# Side-chain substitutions in a nanobody designed against a plant knottin

The starting design was a nanobody (VHH) of 116 residues, modelled with its CDR3 loop and neighbouring framework lying against a knottin scorpion toxin-like domain-containing protein from Caryophyllales.

Target sequence: MKHQVKPFAAIFIMLLLTLASEARMCKRPSQKFRGLCTRDTNCVSVCATEGYANGDCHGLRRRCICSKPCP

Starting nanobody: EVQLVESGGGLVQAGGSLGLSCSASGLTVSSYYMGWYRQAPGKQREFVARIAPDGSTVYADTVKGRFTISRDNAKNTVYLQMNSLKPEDTAVYYCSSWNKTESAYWGQGTLVTVSS

Folding the sequences together gives this model.
Amino acid sequence: MKHQVKPFAAIFIMLLLTLASEARMCKRPSQKFRGLCTRDTNCVSVCATEGYANGDCHGLRRRCICSKPCP
Amino acid sequence: EVQLVESGGGLVQAGGSLGLSCSASGLTVSSYYMGWYRQAPGKQREFVARIAPDGSTVYADTVKGRFTISRDNAKNTVYLQMNSLKPEDTAVYYCSSWNKTESAYWGQGTLVTVSS
Repeated sequence: MKHQVKPFAAIFIMLLLTLASEARMCKRPSQKFRGLCTRDTNCVSVCATEGYANGDCHGLRRRCICSKPCP
Repeated sequence: EVQLVESGGGLVQAGGSLGLSCSASGLTVSSYYMGWYRQAPGKQREFVARIAPDGSTVYADTVKGRFTISRDNAKNTVYLQMNSLKPEDTAVYYCSSWNKTESAYWGQGTLVTVSS
């Protein structure tokens, strides 16, 4: 039987190859940031050295939280 | 539906320059964080640069002073200008977009090969 691949399946596969892959955001506390996180710009700079695209000071404990798109 | 299409990859000699483009549709580049990541064979995908909605930029230490991220809002396109290229810059370069807490997207990548 040679009719296993239909035109619609081939078109769908081609459309998936042109679309951006959707991903979730990955977050963790910075491992290198020391002390209270009082300015987001300081957090962002430290998170970049950890391979994260963003950083934000968060919560009452003022933690630096790094974030990036999950691969 | 979102599309992120990278272009501009190729073979370049060490010390040379190359410009990458990321053309977006389905989102507005000025409203999202836009960035570049790269993945060398056998290694994890690593952060290169990003530009925030307000225009501020952040670079990985390994590329500071050599790479420049920019965007053209009218063309809905993000660029990565790569100067003083080294063999260790060889990788597949991925365009990415995200908002802080919700959705993220990856392009399909463009190969950059830097020969010595």

All structures and effects on binding described here came from computational prediction, not from experiment. Numbering is sequential along each chain and follows no antibody scheme.

Binder Val2, Trp106 and Ala104 formed main-chain hydrogen bonds with target Ala20, Ser21 and Ala23, respectively. Binder Tyr37, Trp98, Ala104 and Trp106 gathered around target Pro69. Binder Arg50 hydrogen-bonded to target Ala53 and Asn54, and binder Lys100 formed a salt bridge with target Asp56. Each candidate introduced substitutions into the current lead, the best nanobody up to that point, and was compared with it.

## 1. p.Trp98Met and p.Glu102Gly

The p.Trp98Met, p.Glu102Gly form of the binder was predicted to grip the target more tightly. Methionine kept the tryptophan's contacts with target Met25, Ala53 and Pro69 and added Asn54 and Lys68, perhaps because a flexible chain fitted this surface better than a rigid ring. Binder position 102 remained peripheral, while binder Arg45 gained contact with target Pro71. Both substitutions were carried forward, their separate contributions unresolved.

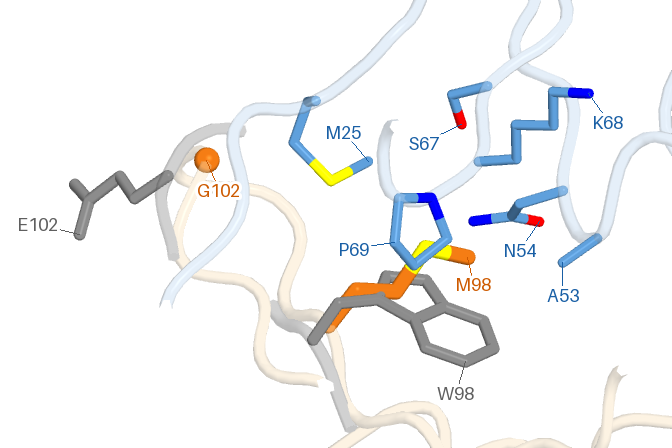
The p.Trp98Met and p.Glu102Gly substitutions with target Met25, Ala53, Asn54, Lys68 and Pro69, showing old side chains in gray, new ones in orange and target residues in blue. Each close-up shows one of several predicted models, with close polar atoms joined by dashes; only those that persist from model to model count as bonds in the text.

## 2. p.Ala104Ser

The p.Ala104Ser substitution made predicted binding much weaker. Alanine had rested against target Ala23 and Pro69, pairing its backbone with the former; with serine, the binder could not be placed reliably. A hydroxyl group may have been costly in this close, nonpolar setting.

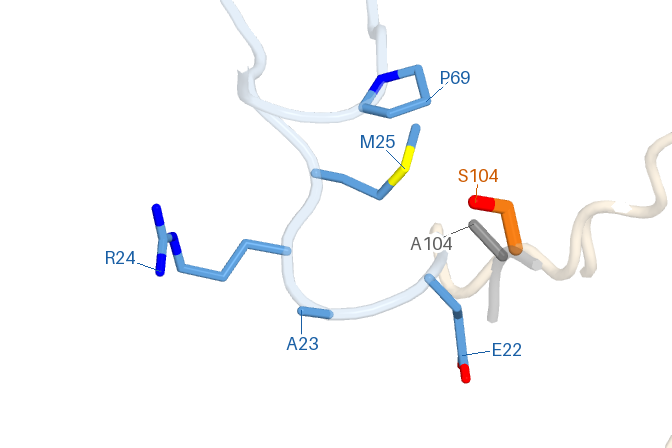
The p.Ala104Ser substitution with target Ala23, Met25 and Pro69.

## 3. p.Tyr33Arg

The model estimated that p.Tyr33Arg greatly diminished binding. The CDR1 tyrosine had lain against target Asn54, and no dependable complex emerged with arginine. A flat, neutral ring possibly suited that amide better than a long, charged chain.

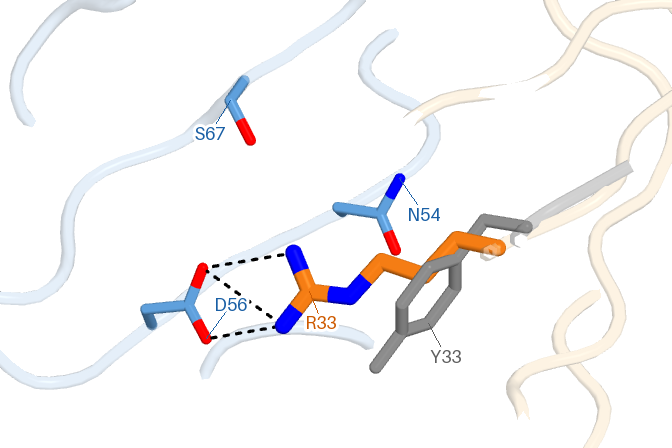
The p.Tyr33Arg substitution with target Asn54, Asp56 and Ser67.

## 4. p.Arg50Glu and p.Ala104Val

With p.Arg50Glu and p.Ala104Val engineered in, the binder was expected to be a far looser partner. Its placement became uncertain. Glutamate could not donate the hydrogen bond that arginine had made to the backbone of target Ala53, and branched valine may have crowded target Ala23 and Pro69. Either could have been responsible.

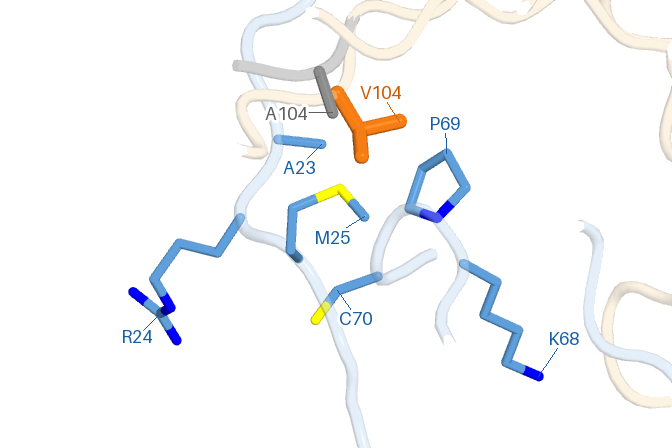
The p.Ala104Val substitution, overlaid on the earlier design's pose, with target Ala23, Met25 and Pro69.

## 5. p.Ser97Gly and p.Tyr105Ile

In the presence of p.Ser97Gly and p.Tyr105Ile, modelled binding appeared diminished. Tyrosine had leaned on target Glu22, whereas isoleucine met Ser21 instead. Glycine gave up serine's marginal contact with target Pro69, and binder Gln3 parted from target Leu19. Loss of the ring or a more mobile loop could account for the decline.

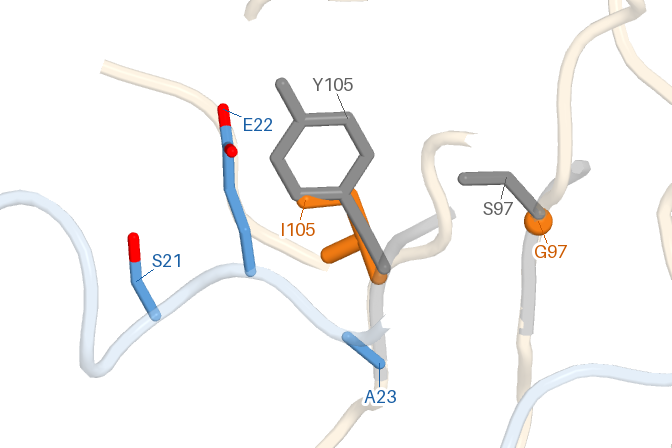
The p.Tyr105Ile and p.Ser97Gly substitutions with target Ser21, Glu22 and Ala23.

## 6. p.Asn99Leu and p.Ser103Thr

The binder bearing p.Asn99Leu and p.Ser103Thr was predicted to hold the target more tightly. Threonine rested on target Glu22, whereas serine had only grazed Met25. Leucine brushed target Met25, where asparagine had made no lasting contact. Binder Lys100 also gained a backbone hydrogen bond to target Lys27 and packing against Asp56, suggesting a better-seated CDR3. The pair entered the current lead together.

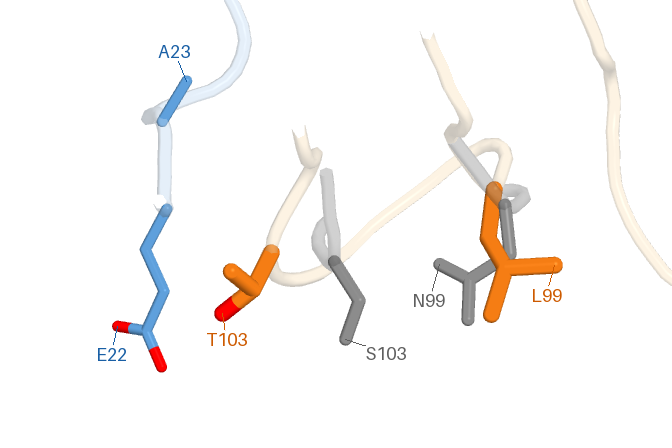
The p.Ser103Thr and p.Asn99Leu substitutions with target Glu22 and Ala23.

## 7. p.Arg50Ala and p.Tyr105Asn

Together, p.Arg50Ala and p.Tyr105Asn made computed binding far weaker. No trustworthy arrangement was found. Alanine lacked the groups with which arginine had bonded to target Ala53 and Asn54, and asparagine offered less surface than tyrosine to target Ala20 and Glu22, so both patches may have suffered.

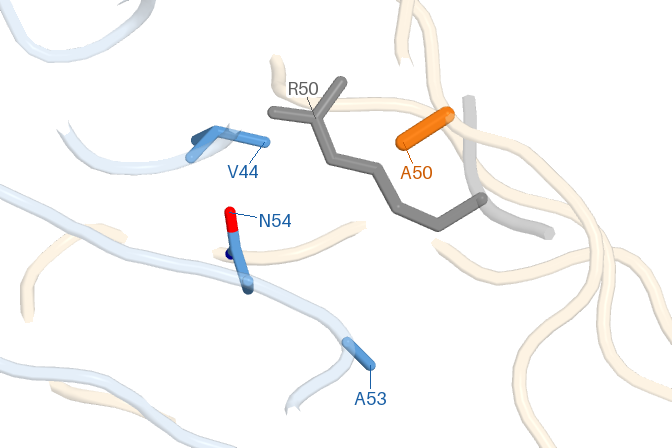
The p.Arg50Ala substitution with target Val44, Ala53 and Asn54.

## 8. p.Thr101Tyr and p.Tyr105Gln

By the model's estimate, p.Thr101Tyr with p.Tyr105Gln sharply reduced binding. Threonine had only skimmed target Lys27, while binder Tyr105 had covered target Ala20 and Glu22. Without a reliable complex, the effect of adding one ring could not be distinguished from that of removing the other.

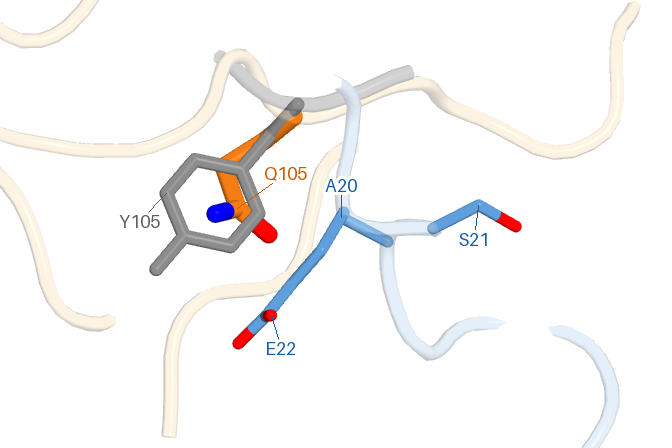
The p.Tyr105Gln substitution, overlaid on the earlier design's pose, with target Ala20, Ser21 and Glu22.

## 9. p.Arg50Ser and p.Gly102Ser

Introducing p.Arg50Ser and p.Gly102Ser was predicted to give the target a much looser partner. The binding geometry was left unresolved. Serine was probably too short to replace arginine at target Ala53 and Asn54. Glycine had scarcely reached target Met25, but its replacement may have restricted the loop's shape.

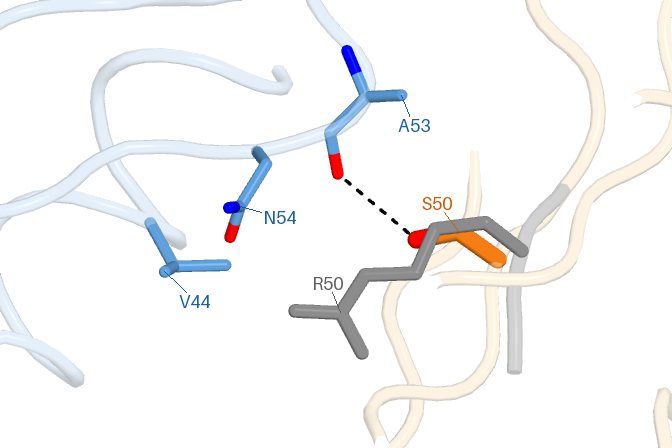
The p.Arg50Ser substitution with target Val44, Ala53 and Asn54.

## 10. p.Lys100Asn and p.Tyr105Arg

With p.Lys100Asn and p.Tyr105Arg present, predicted binding appeared severely diminished. Neutral asparagine could not preserve lysine's salt bridge to target Asp56. Arginine might in principle have paired with target Glu22, where the tyrosine had lain, but no credible complex supported this.

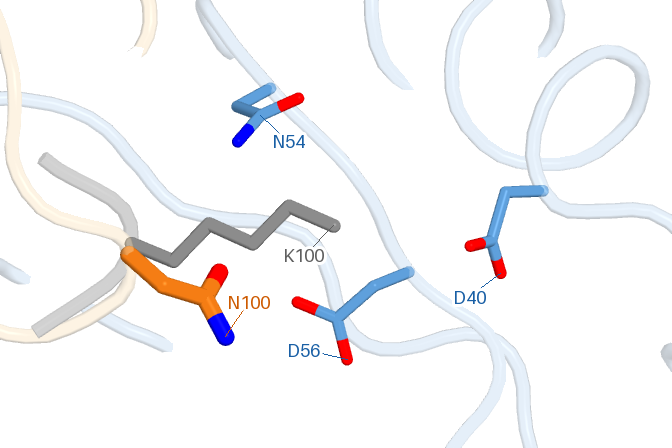
The p.Lys100Asn substitution with target Asp40, Asn54 and Asp56.

## 11. p.Arg50Lys and p.Ala104Gln

The p.Arg50Lys, p.Ala104Gln form was computed to grip the target far less tightly. It had no well-defined position on the target. Lysine retained the charge but not the forked guanidinium group that had faced target Ala53 and Asn54. Glutamine, however, also added bulk beside target Ala23 and Pro69, so lysine could not be judged alone.

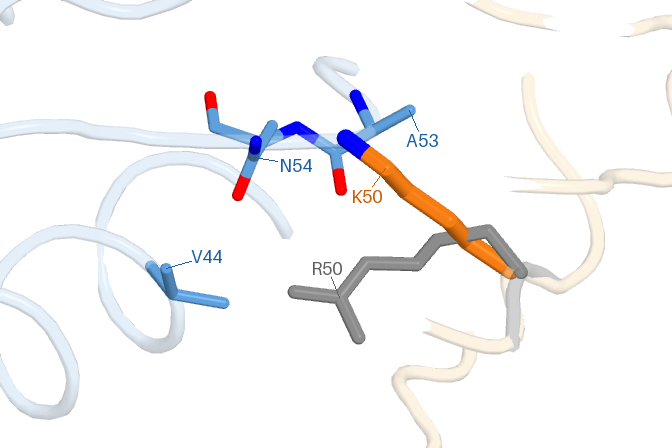
The p.Arg50Lys substitution, overlaid on the earlier design's pose, with target Val44, Ala53 and Asn54.

## 12. p.Leu99Trp

The p.Leu99Trp substitution made modelled binding much weaker. Leucine's light touch on target Met25 gave way to no persistent contact. Binder Met98 lost target Lys68, and binder Lys100 lost its backbone bond to target Lys27 and its packing against Asp56. The large indole thus seemed to act indirectly, by disturbing its neighbours.

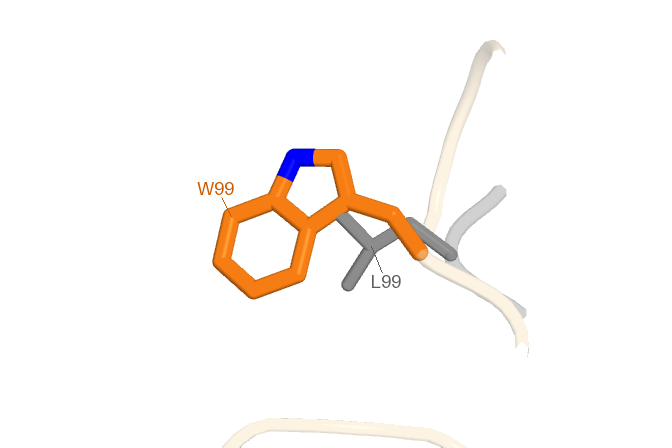
The p.Leu99Trp substitution, with no target residue near enough to be drawn.

## 13. p.Met98Trp and p.Lys100Asp

The model estimated that p.Met98Trp with p.Lys100Asp greatly diminished binding. The complex could not be defined with confidence. Tryptophan had been accommodated against target Met25, Ala53 and Pro69 in the starting design, so the likelier cause, though not isolated, was aspartate turning the attraction to target Asp56 into repulsion.

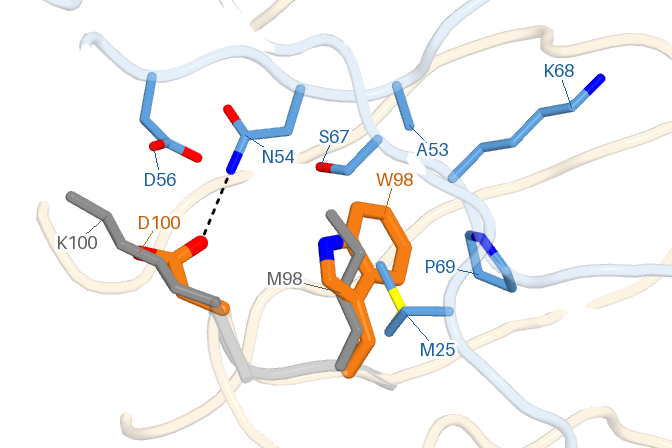
The p.Met98Trp and p.Lys100Asp substitutions with target Met25, Ala53, Asp56, Lys68 and Pro69.

## 14. p.Ala104Glu

Once p.Ala104Glu was built in, the target was expected to find the binder a far looser partner. No reliable placement remained. Fitting glutamate into alanine's space beside target Ala23 and Pro69 would presumably have meant both crowding and burying a charge.

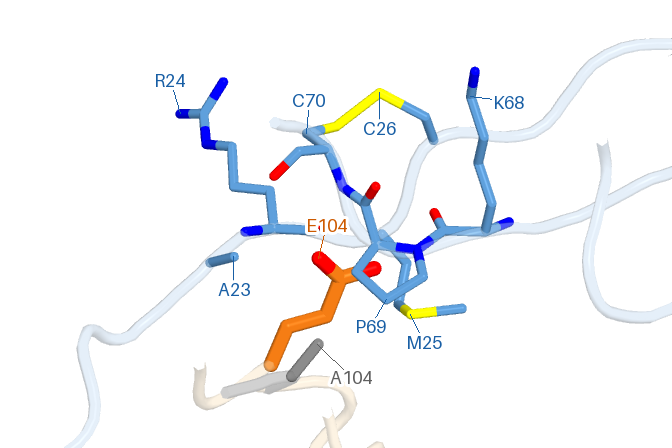
The p.Ala104Glu substitution, overlaid on the earlier design's pose, with target Ala23, Met25, Lys68 and Pro69.

## 15. p.Ser96Phe

In the presence of p.Ser96Phe, predicted binding appeared enhanced. Serine had hardly reached target Pro69, whereas phenylalanine pressed against both Ala53 and Pro69, plausibly filling a nonpolar gap. Binder Tyr37 exchanged target Pro69 for Lys68 and gained hydrogen bonds to the backbones of target Gly51 and Ala53, while binder Met98 relinquished target Ala53. This candidate became the current lead.

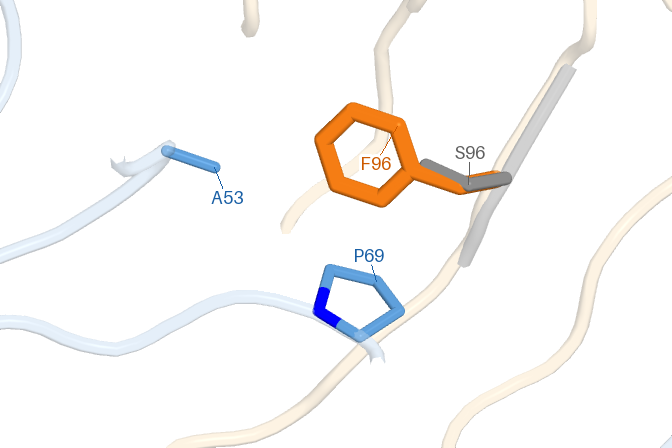
The p.Ser96Phe substitution with target Ala53 and Pro69.

## 16. p.Thr103Val and p.Tyr105Gly

The p.Thr103Val, p.Tyr105Gly form was predicted to hold the target less tightly. Both original residues had rested on target Glu22, and the tyrosine on Ala20 too; their replacements made only glancing contacts. Binder Val2 lost its main-chain bond to target Ala20, and binder Gln3 left target Thr18 and Leu19. New contacts from binder Met98 to target Ala53 and Asn54 apparently did not compensate.

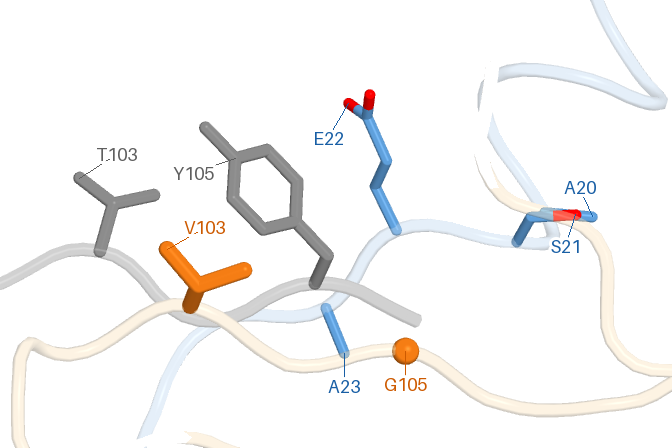
The p.Tyr105Gly and p.Thr103Val substitutions with target Ala20, Ser21, Glu22 and Ala23.

## 17. p.Arg50Gln

On its own, p.Arg50Gln made computed binding far weaker. The binder could no longer be positioned with confidence. Glutamine can donate hydrogen bonds but, being shorter and neutral, probably could not reproduce arginine's engagement of target Asn54 and the Ala53 backbone.

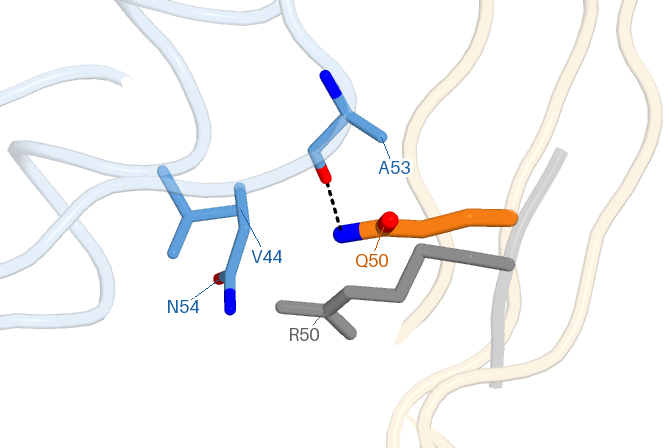
The p.Arg50Gln substitution with target Val44, Ala53 and Asn54.

## 18. p.Ala104Tyr

According to the model, p.Ala104Tyr sharply diminished binding. Tyrosine contacted target Arg24, Pro69 and Cys70 and hydrogen-bonded to the Arg24 backbone, but alanine's main-chain pairing with target Ala23 disappeared. So did the bond from binder Val2 to target Ala20 and the contacts of binder Gln3 with target Thr18 and Leu19. The ring seemed to prise the backbones apart.

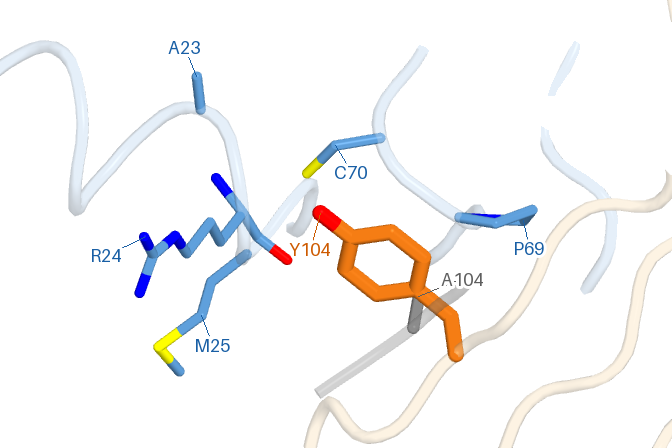
The p.Ala104Tyr substitution with target Ala23, Arg24, Pro69 and Cys70.

## 19. p.Arg50Asn

With p.Arg50Asn engineered in, the binder was predicted to be a much looser partner. No convincing complex was obtained. Asparagine, shorter even than glutamine, presumably could not span the distance to target Ala53 and Asn54.

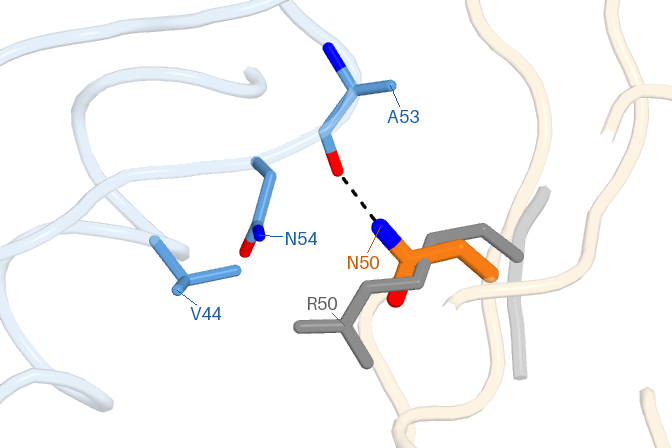
The p.Arg50Asn substitution with target Val44, Ala53 and Asn54.

## The resulting design and the target's preferences

The best design overall was candidate 15, which carried p.Ser96Phe, p.Trp98Met, p.Asn99Leu, p.Glu102Gly and p.Ser103Thr. It was predicted to bind far better than the starting design, and its interface was modelled with confidence.

Final nanobody: EVQLVESGGGLVQAGGSLGLSCSASGLTVSSYYMGWYRQAPGKQREFVARIAPDGSTVYADTVKGRFTISRDNAKNTVYLQMNSLKPEDTAVYYCFSMLKTGTAYWGQGTLVTVSS

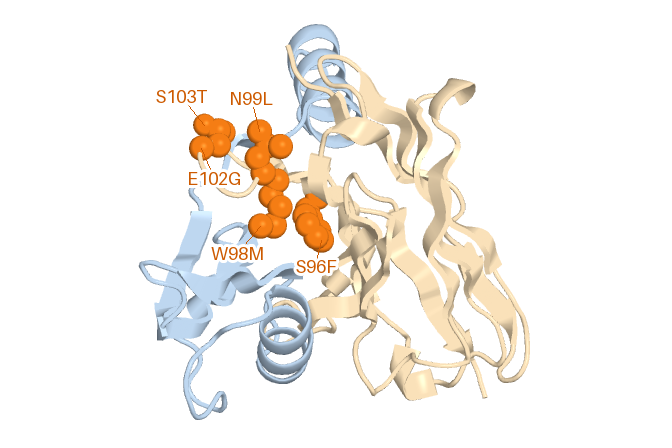
The whole final complex, with the target in pale blue, the binder in pale orange and side chains differing from the start as orange spheres.

The predictions favored nonpolar coverage of target Met25, Ala53 and Pro69, supplied by an aromatic residue at binder position 96 and a flexible methionine at 98. Binder Leu99, Gly102 and Thr103 also accompanied gains, but only the benefit of Phe96 was isolated. Binder Val2, Tyr37 and Trp106 bonded to the target backbone and were never varied.

The predictions also favored keeping alanine at binder position 104, small enough for backbone pairing with target Ala23; arginine at 50, reaching target Ala53 and Asn54; and tyrosine over arginine at 33. Support for a positive charge at binder position 100, opposite target Asp56, and for tyrosine at 105, over target Ala20 and Glu22, came only from paired substitutions. The binder changes to avoid were enlarging Ala104, replacing Arg50, placing tryptophan at 99 and, less certainly, removing the positive charge at 100 or the ring at 105.